The target is the FAD-binding domain of Arabidopsis thaliana nitrate reductase [NADH] 1: REKIPVRLIEKTSISHDVRKFRFALPSEDQQLGLPVGKHVFVCANINDKLCLRAYTPTSAIDAVGHIDLVVKVYFKDVHPRFPNGGLMSQHLDSLPIGSMIDIKGPLGHIEYK

The starting design is a 75-residue minibinder: GLNLFELLFLILDFEQHEEEFDEFQDGIQELVEKESSEEFRRKIREMLKEALKYSPEAYEFFKEMIFELIEELFQ

Modelled complex:
Amino acid sequence: REKIPVRLIEKTSISHDVRKFRFALPSEDQQLGLPVGKHVFVCANINDKLCLRAYTPTSAIDAVGHIDLVVKVYFKDVHPRFPNGGLMSQHLDSLPIGSMIDIKGPLGHIEYK
Amino acid sequence: GLNLFELLFLILDFEQHEEEFDEFQDGIQELVEKESSEEFRRKIREMLKEALKYSPEAYEFFKEMIFELIEELFQ
Repeated sequence: REKIPVRLIEKTSISHDVRKFRFALPSEDQQLGLPVGKHVFVCANINDKLCLRAYTPTSAIDAVGHIDLVVKVYFKDVHPRFPNGGLMSQHLDSLPIGSMIDIKGPLGHIEYK
Repeated sequence: GLNLFELLFLILDFEQHEEEFDEFQDGIQELVEKESSEEFRRKIREMLKEALKYSPEAYEFFKEMIFELIEELFQ
């Protein structure tokens, strides 16, 4: 499945560990075409590790040209079992406005290829 | 490596279990590196059978996630 590049255009702190990220889609007229309850995968190479995470976008159903993700950030040194925290959420939190990420989707029921 | 408890966490609420998912992805990469592709596929099918016992939705999510991960690993 081909990756779609998206650019971070807004980042909002909802709480100390929850962020809303708004990403611009490649075209301002574009909708992701995501059915209700479907998810996208965000792909990144973080610390020489491939990281793939599913997120369910929270954008309004009529949103055009963007996709919103509400993400809990799993910081290091919070959970004793996981001293390094979560890879993807910390990566997203570190991104400056204008950064690019790749997404795959929309996904749900798997079509054979 | 991979175990059923971690699999159930990933299936139930993937966004709330990122740290467990990191461990799961490390396990998948290790499996790819250490096993023949025949043995890798056999282990994946066993995990899919376990996910199906939980629910059809769990099976489909796990299958989708694994296939996308494999695609990225073998690009």

The binder's second helix and the loop before it lie against target Arg53, Tyr74, Arg81, Phe82 and the stretch from Gly85 to Ser89. Its fourth helix covers target Phe41 and Leu50, beside the positively charged Arg1, Lys3 and Lys104. Every structure and binding effect here is a model's prediction, presumably a reasonable guess, but never a measurement.

What happens when the starting binder takes Gln16Ser and Glu18Met together?

Prediction: The candidate ranks far worse, with no reliable pose. Glu18 hydrogen-bonds to the backbone of target Leu87, Met88 and Ser89, which methionine's side chain cannot do. Gln16 bonds to target Tyr74 through its own backbone. That makes Glu18Met the likelier cause, though the pair cannot prove it.

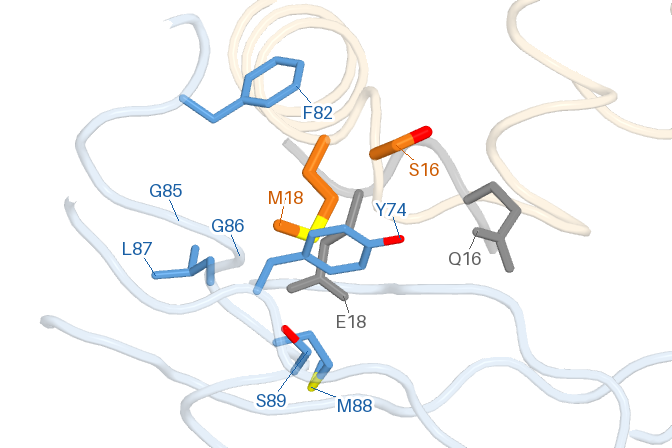
Gln16Ser and Glu18Met near target Tyr74 and Gly85 to Ser89, with old side chains gray, new ones orange and target residues blue. Throughout, dashed lines are the polar contacts of just the one model drawn; the discussion ignores those that don't recur across predictions.

How does Glu20Met fare in the second helix?

Prediction: The ranking is essentially unchanged. Methionine rests against target Phe82 just as glutamate does, suggesting that this contact needs no charge.

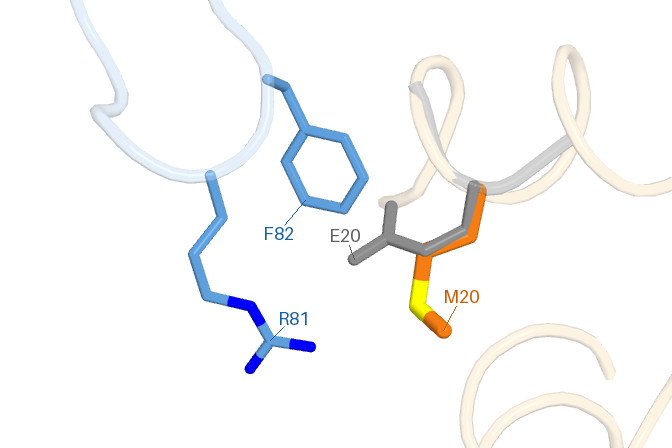
Glu20Met beside target Arg81 and Phe82.

What about Glu18Asn?

Prediction: It is inferior by the score, and its placement is uncertain. Asparagine is polar but shorter and neutral, so it probably cannot reproduce glutamate's bonds to target Leu87 through Ser89, where a helix's exposed backbone amides would welcome a negative charge.

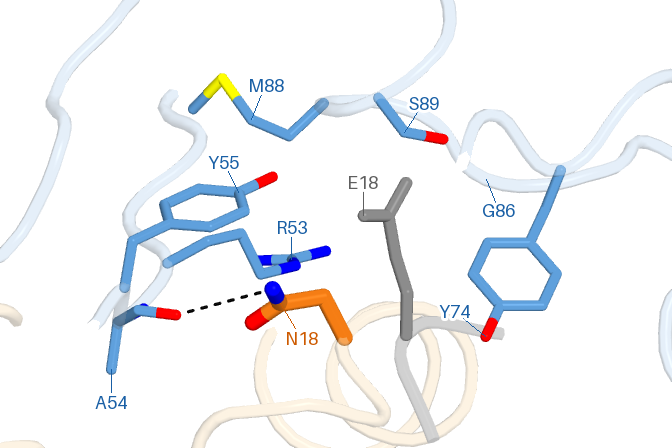
Glu18Asn among target Arg53, Tyr74, Met88 and Ser89.

Suppose the fourth helix receives Lys63Tyr and Leu69Tyr?

Prediction: Predicted affinity rises, and this candidate becomes the current lead. Position 63 has no stable target contact before or after. Tyr69 keeps leucine's contact with target Leu50, while binder Glu68 gains packing against target Arg1. The larger ring may cover this hydrophobic patch better, but neither mutation can claim the gain alone.

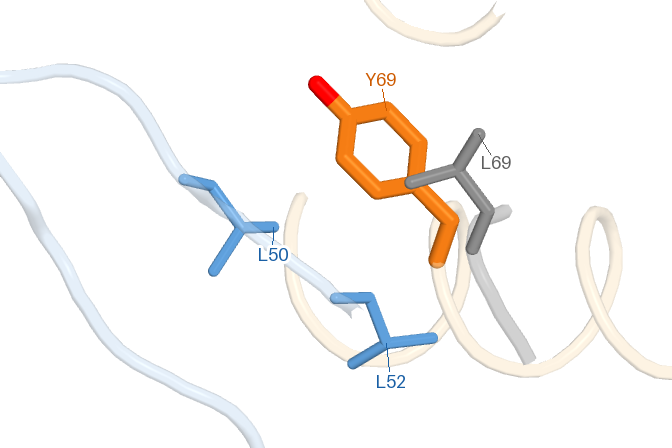
Leu69Tyr beside target Leu50 and Leu52.

What does Glu23Tyr do to this lead?

Prediction: It ranks much worse, and the model cannot settle on a pose. Glu23 forms a salt bridge with target Arg81 and leans on target Phe82. Tyrosine removes the negative partner for that arginine, a plausible cause.

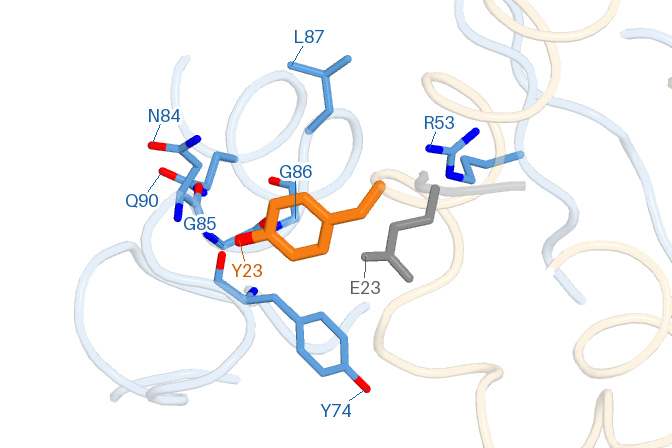
Glu23Tyr overlaid on the earlier design's pose, with target Arg53, Tyr74 and Gly85 to Leu87.

And Asp22Glu, which adds one methylene?

Prediction: It is predicted to destabilize the complex greatly, leaving no dependable pose. Asp22 hydrogen-bonds to the backbone of target Leu87. Since the charge is preserved, the longer side chain presumably misplaces the carboxylate.

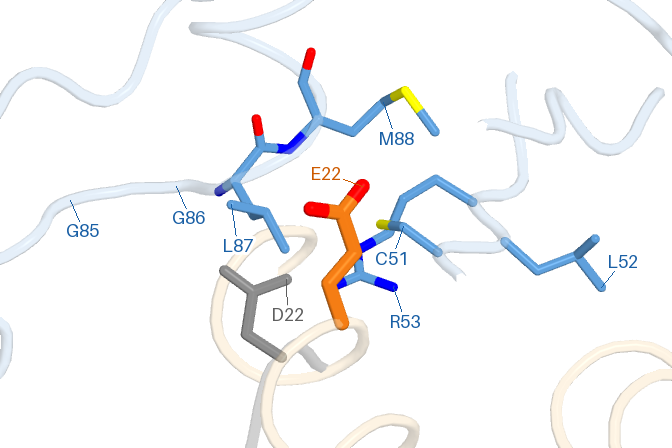
Asp22Glu overlaid on the earlier design's pose, near target Arg53 and Leu87.

How does the fourth helix respond to Met65Trp?

Prediction: The candidate is superior by the score and takes over as the current lead. Methionine lies against target Phe41. Tryptophan keeps that contact, reaches target Leu52 and hydrogen-bonds to its backbone. The indole seems suited to a hydrophobic surface with an available backbone carbonyl. Binder Phe61 also gains contact with target Phe41.

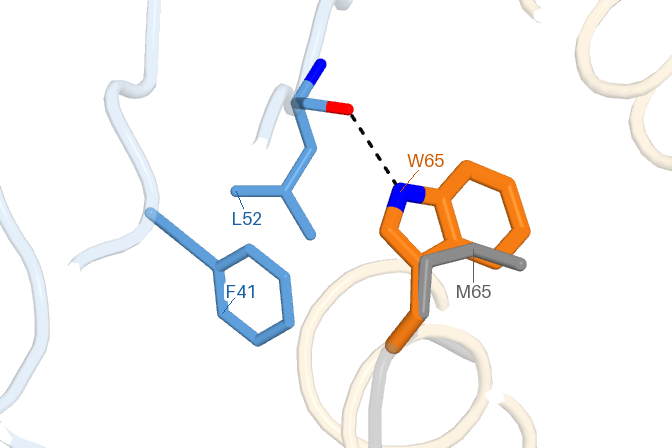
Met65Trp with target Phe41 and Leu52.

What follows from Asp22Ser?

Prediction: Predicted affinity falls sharply. In the current lead, Asp22 pairs with target Arg53 as well as bonding to the target's Leu87 backbone. Serine keeps only a hydrogen bond to Arg53, and binder Glu15 loses its bonds to target Thr56. Taken with Asp22Glu, this suggests that both charge and length matter.

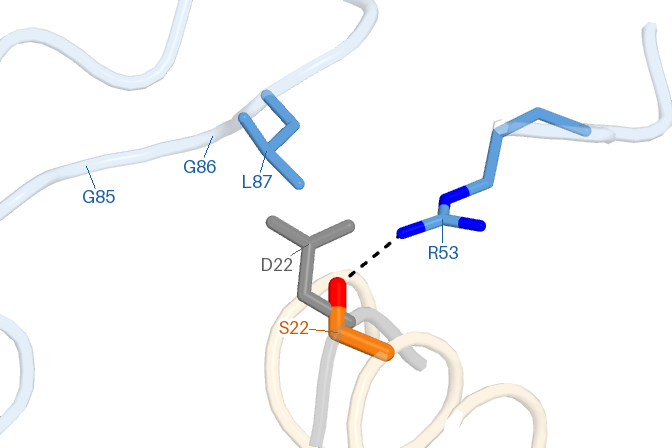
Asp22Ser near target Arg53 and Leu87.

Where do Glu64Tyr and Glu72Ala leave the design?

Prediction: It ranks far worse. Glu64 hydrogen-bonds to target His39 and the backbone of target Gly108, whereas tyrosine just lies against target Ile110. Alanine gives up Glu72's salt bridges to target Lys3 and Lys104 and only grazes target Leu50. Binder Glu71 loses its bridge to Lys104 too. Either mutation, or both, could be responsible.

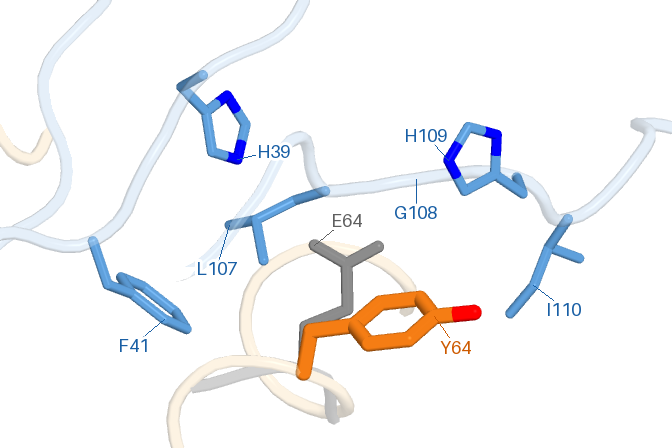
Glu64Tyr near target His39, Gly108 and Ile110.

What if Glu15Ala accompanies the reversion Tyr69Leu?

Prediction: The pair is inferior by the score. Alanine loses Glu15's packing on target Tyr55 and its hydrogen bonds to target Thr56. Leucine retains target Leu50 but misses Leu52, which Tyr69 reaches in the current lead. Both positions shed contacts, so the cost cannot be divided between them.

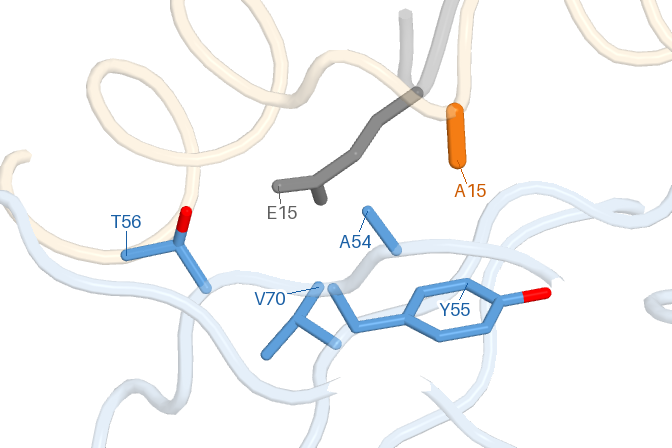
Glu15Ala beside target Tyr55 and Thr56.

How do Glu60Lys and Glu68Leu compare with the current lead?

Prediction: Predicted affinity holds about level, and the lead stays. Position 60 goes from brushing target Gly108 to no lasting contact. Leu68 gives up a salt bridge with target Lys104 but nestles among target Arg1, Phe41, Lys104 and Leu107. Added packing may offset the lost charge pair.

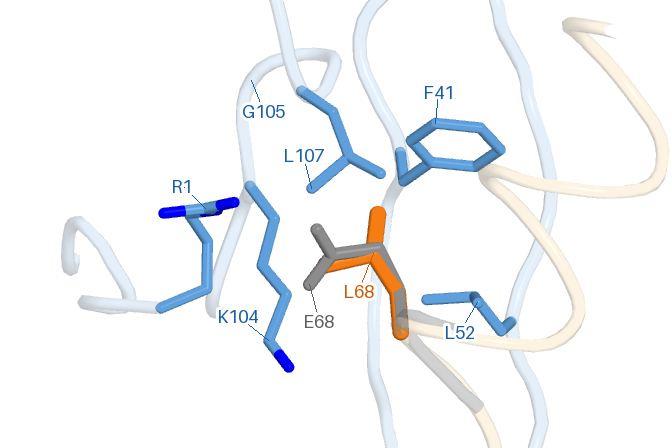
Glu68Leu among target Arg1, Phe41, Lys104 and Leu107.

What is the effect of Trp65Arg?

Prediction: The complex is predicted to be strongly destabilized, and no convincing pose emerges. Arginine is large and can donate hydrogen bonds, but it replaces the indole with a positive charge against target Phe41 and Leu52. That patch apparently prefers hydrophobic side chains.

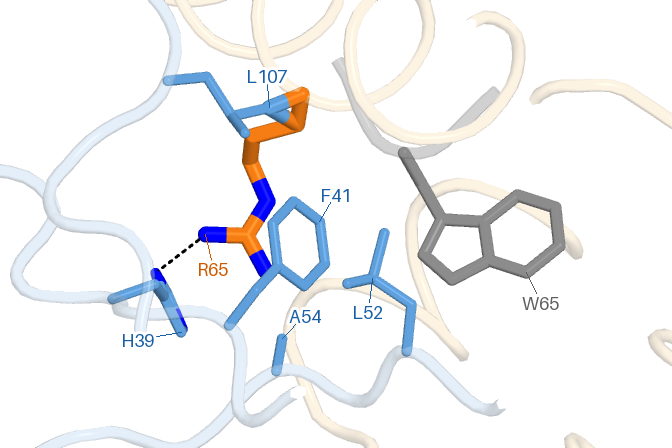
Trp65Arg near target Phe41 and Leu52.

What does Gln16Ser do on its own?

Prediction: It ranks about the same and is not kept. The hydrogen bond to target Tyr74 comes from the binder's backbone, so serine preserves it. Although the lead has changed since, this points to Glu18Met as the source of the first candidate's drop.

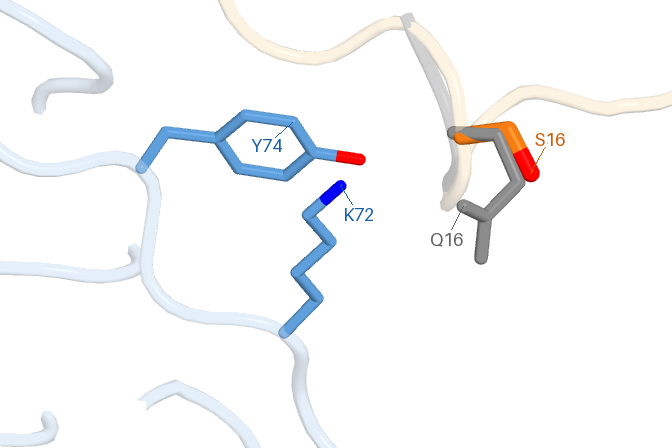
Gln16Ser near target Lys72 and Tyr74.

And Glu68Arg?

Prediction: Predicted affinity falls steeply, with no trustworthy pose. Glu68 touches target Phe41 and pairs with target Lys104. Leucine is tolerated here alongside Glu60Lys, so losing the salt bridge is probably not the whole explanation. Repulsion from target Lys104 and Arg1 fits both results.

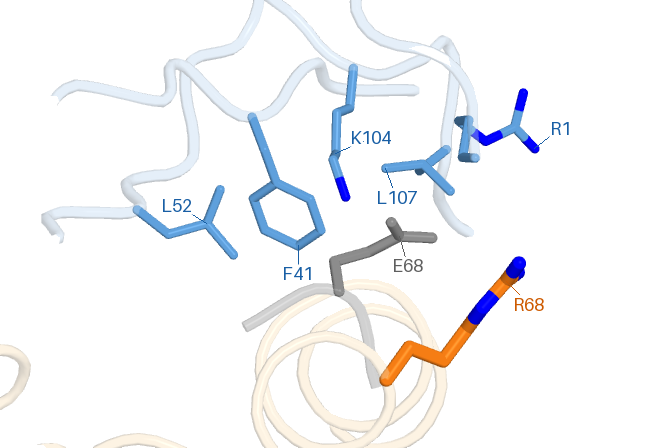
Glu68Arg overlaid on the earlier design's pose, near target Arg1, Phe41 and Lys104.

How does the second helix take Phe21Gln?

Prediction: The mutation is predicted to stabilize the complex, making this the current lead. Phenylalanine lies against target Arg53, which glutamine hardly reaches, so the local contact does not explain the gain. The neighboring loop adjusts: binder Phe14 gains a backbone hydrogen bond to Arg53, and binder His17 takes over backbone bonding to target Tyr74 from Glu15 and Gln16. Removing the ring may let the loop sit better.

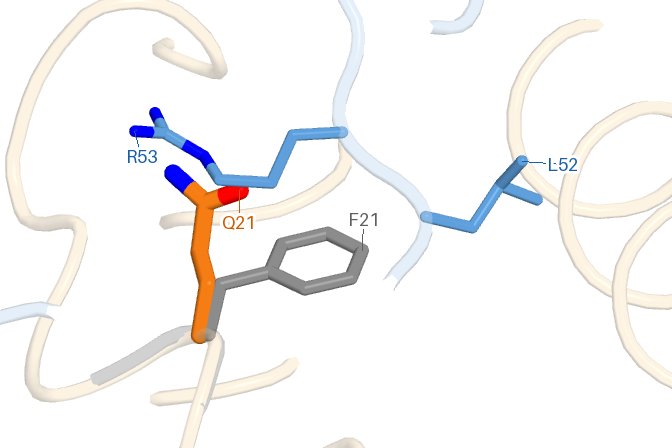
Phe21Gln beside target Leu52 and Arg53.

What does Glu23Tyr do in this new setting?

Prediction: It is far inferior by the score. Tyrosine makes no lasting target contact, forfeiting both the salt bridge to target Arg81 and the packing on target Phe82. The new backbone bonds from binder Phe14 and His17 disappear as well. The preference for glutamate thus holds in two different leads.

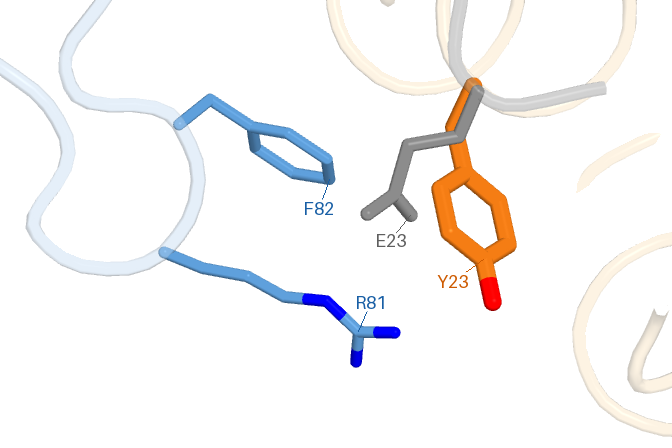
Glu23Tyr near target Arg81 and Phe82.

What comes of Phe67Tyr?

Prediction: The ranking hardly moves, and the lead is retained. Neither ring stays in contact with the target, so the added hydroxyl presumably has little to act on.

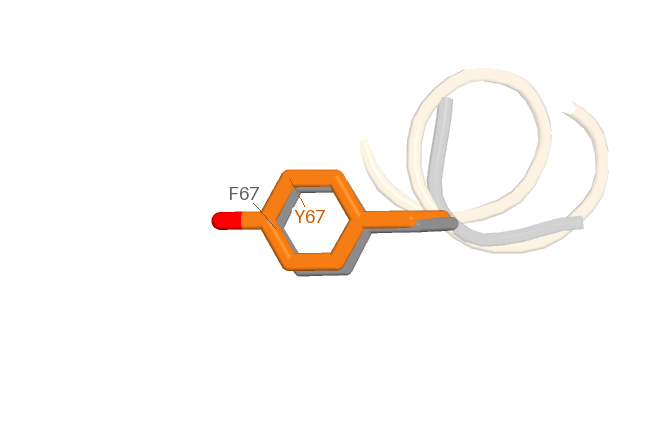
Phe67Tyr, with no target residue close enough to draw.

What happens when Glu19Phe joins Glu23Tyr?

Prediction: The candidate ranks much worse. Phe19 keeps glutamate's contacts with target Tyr74, Phe82 and Gly85 and adds target His79, but Tyr23 again loses target Arg81 and Phe82. Glu23Tyr alone causes a large drop, so Glu19Phe offers no rescue, and its own effect remains unknown.

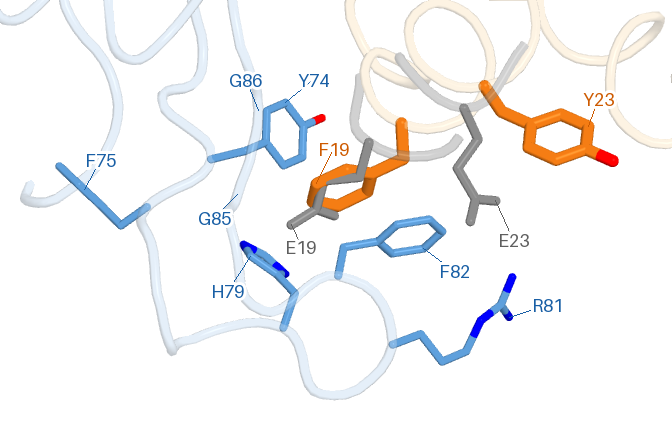
Glu19Phe and Glu23Tyr near target Tyr74, His79, Arg81 and Phe82.

The best design carries Phe21Gln, Lys63Tyr, Met65Trp and Leu69Tyr. It ranks far better than the start, and its interface is predicted with confidence.

Its sequence is: GLNLFELLFLILDFEQHEEEQDEFQDGIQELVEKESSEEFRRKIREMLKEALKYSPEAYEFFYEWIFEYIEELFQ

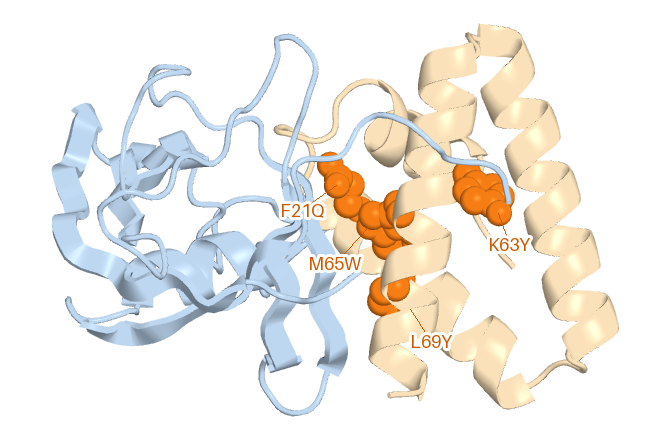
The final complex, with the target pale blue, the binder pale orange and side chains that differ from the start as orange spheres.

What, then, does this target want? In the binder's second helix, the predictions favor precisely placed acids: Glu18 for the backbone around target Leu87 to Ser89, Asp22 for Leu87 and nearby Arg53, and Glu23 for target Arg81. Every candidate that replaces one of these ranks worse, even with another acid. Position 21 does better with glutamine than phenylalanine, while positions 16, 20 and 67 tolerate the mutations tried.

In the fourth helix, the predictions favor tryptophan at 65, covering target Phe41 and Leu52 and bonding to the backbone. Tyr69 on target Leu50 and Leu52 looks useful, as do Glu64, Glu72 and the loop's Glu15, though these are tested only in pairs. Position 68 appears to accept glutamate or leucine. The models argue against arginine at 65 or 68, where it would meet a hydrophobic patch or the target's own positive charges.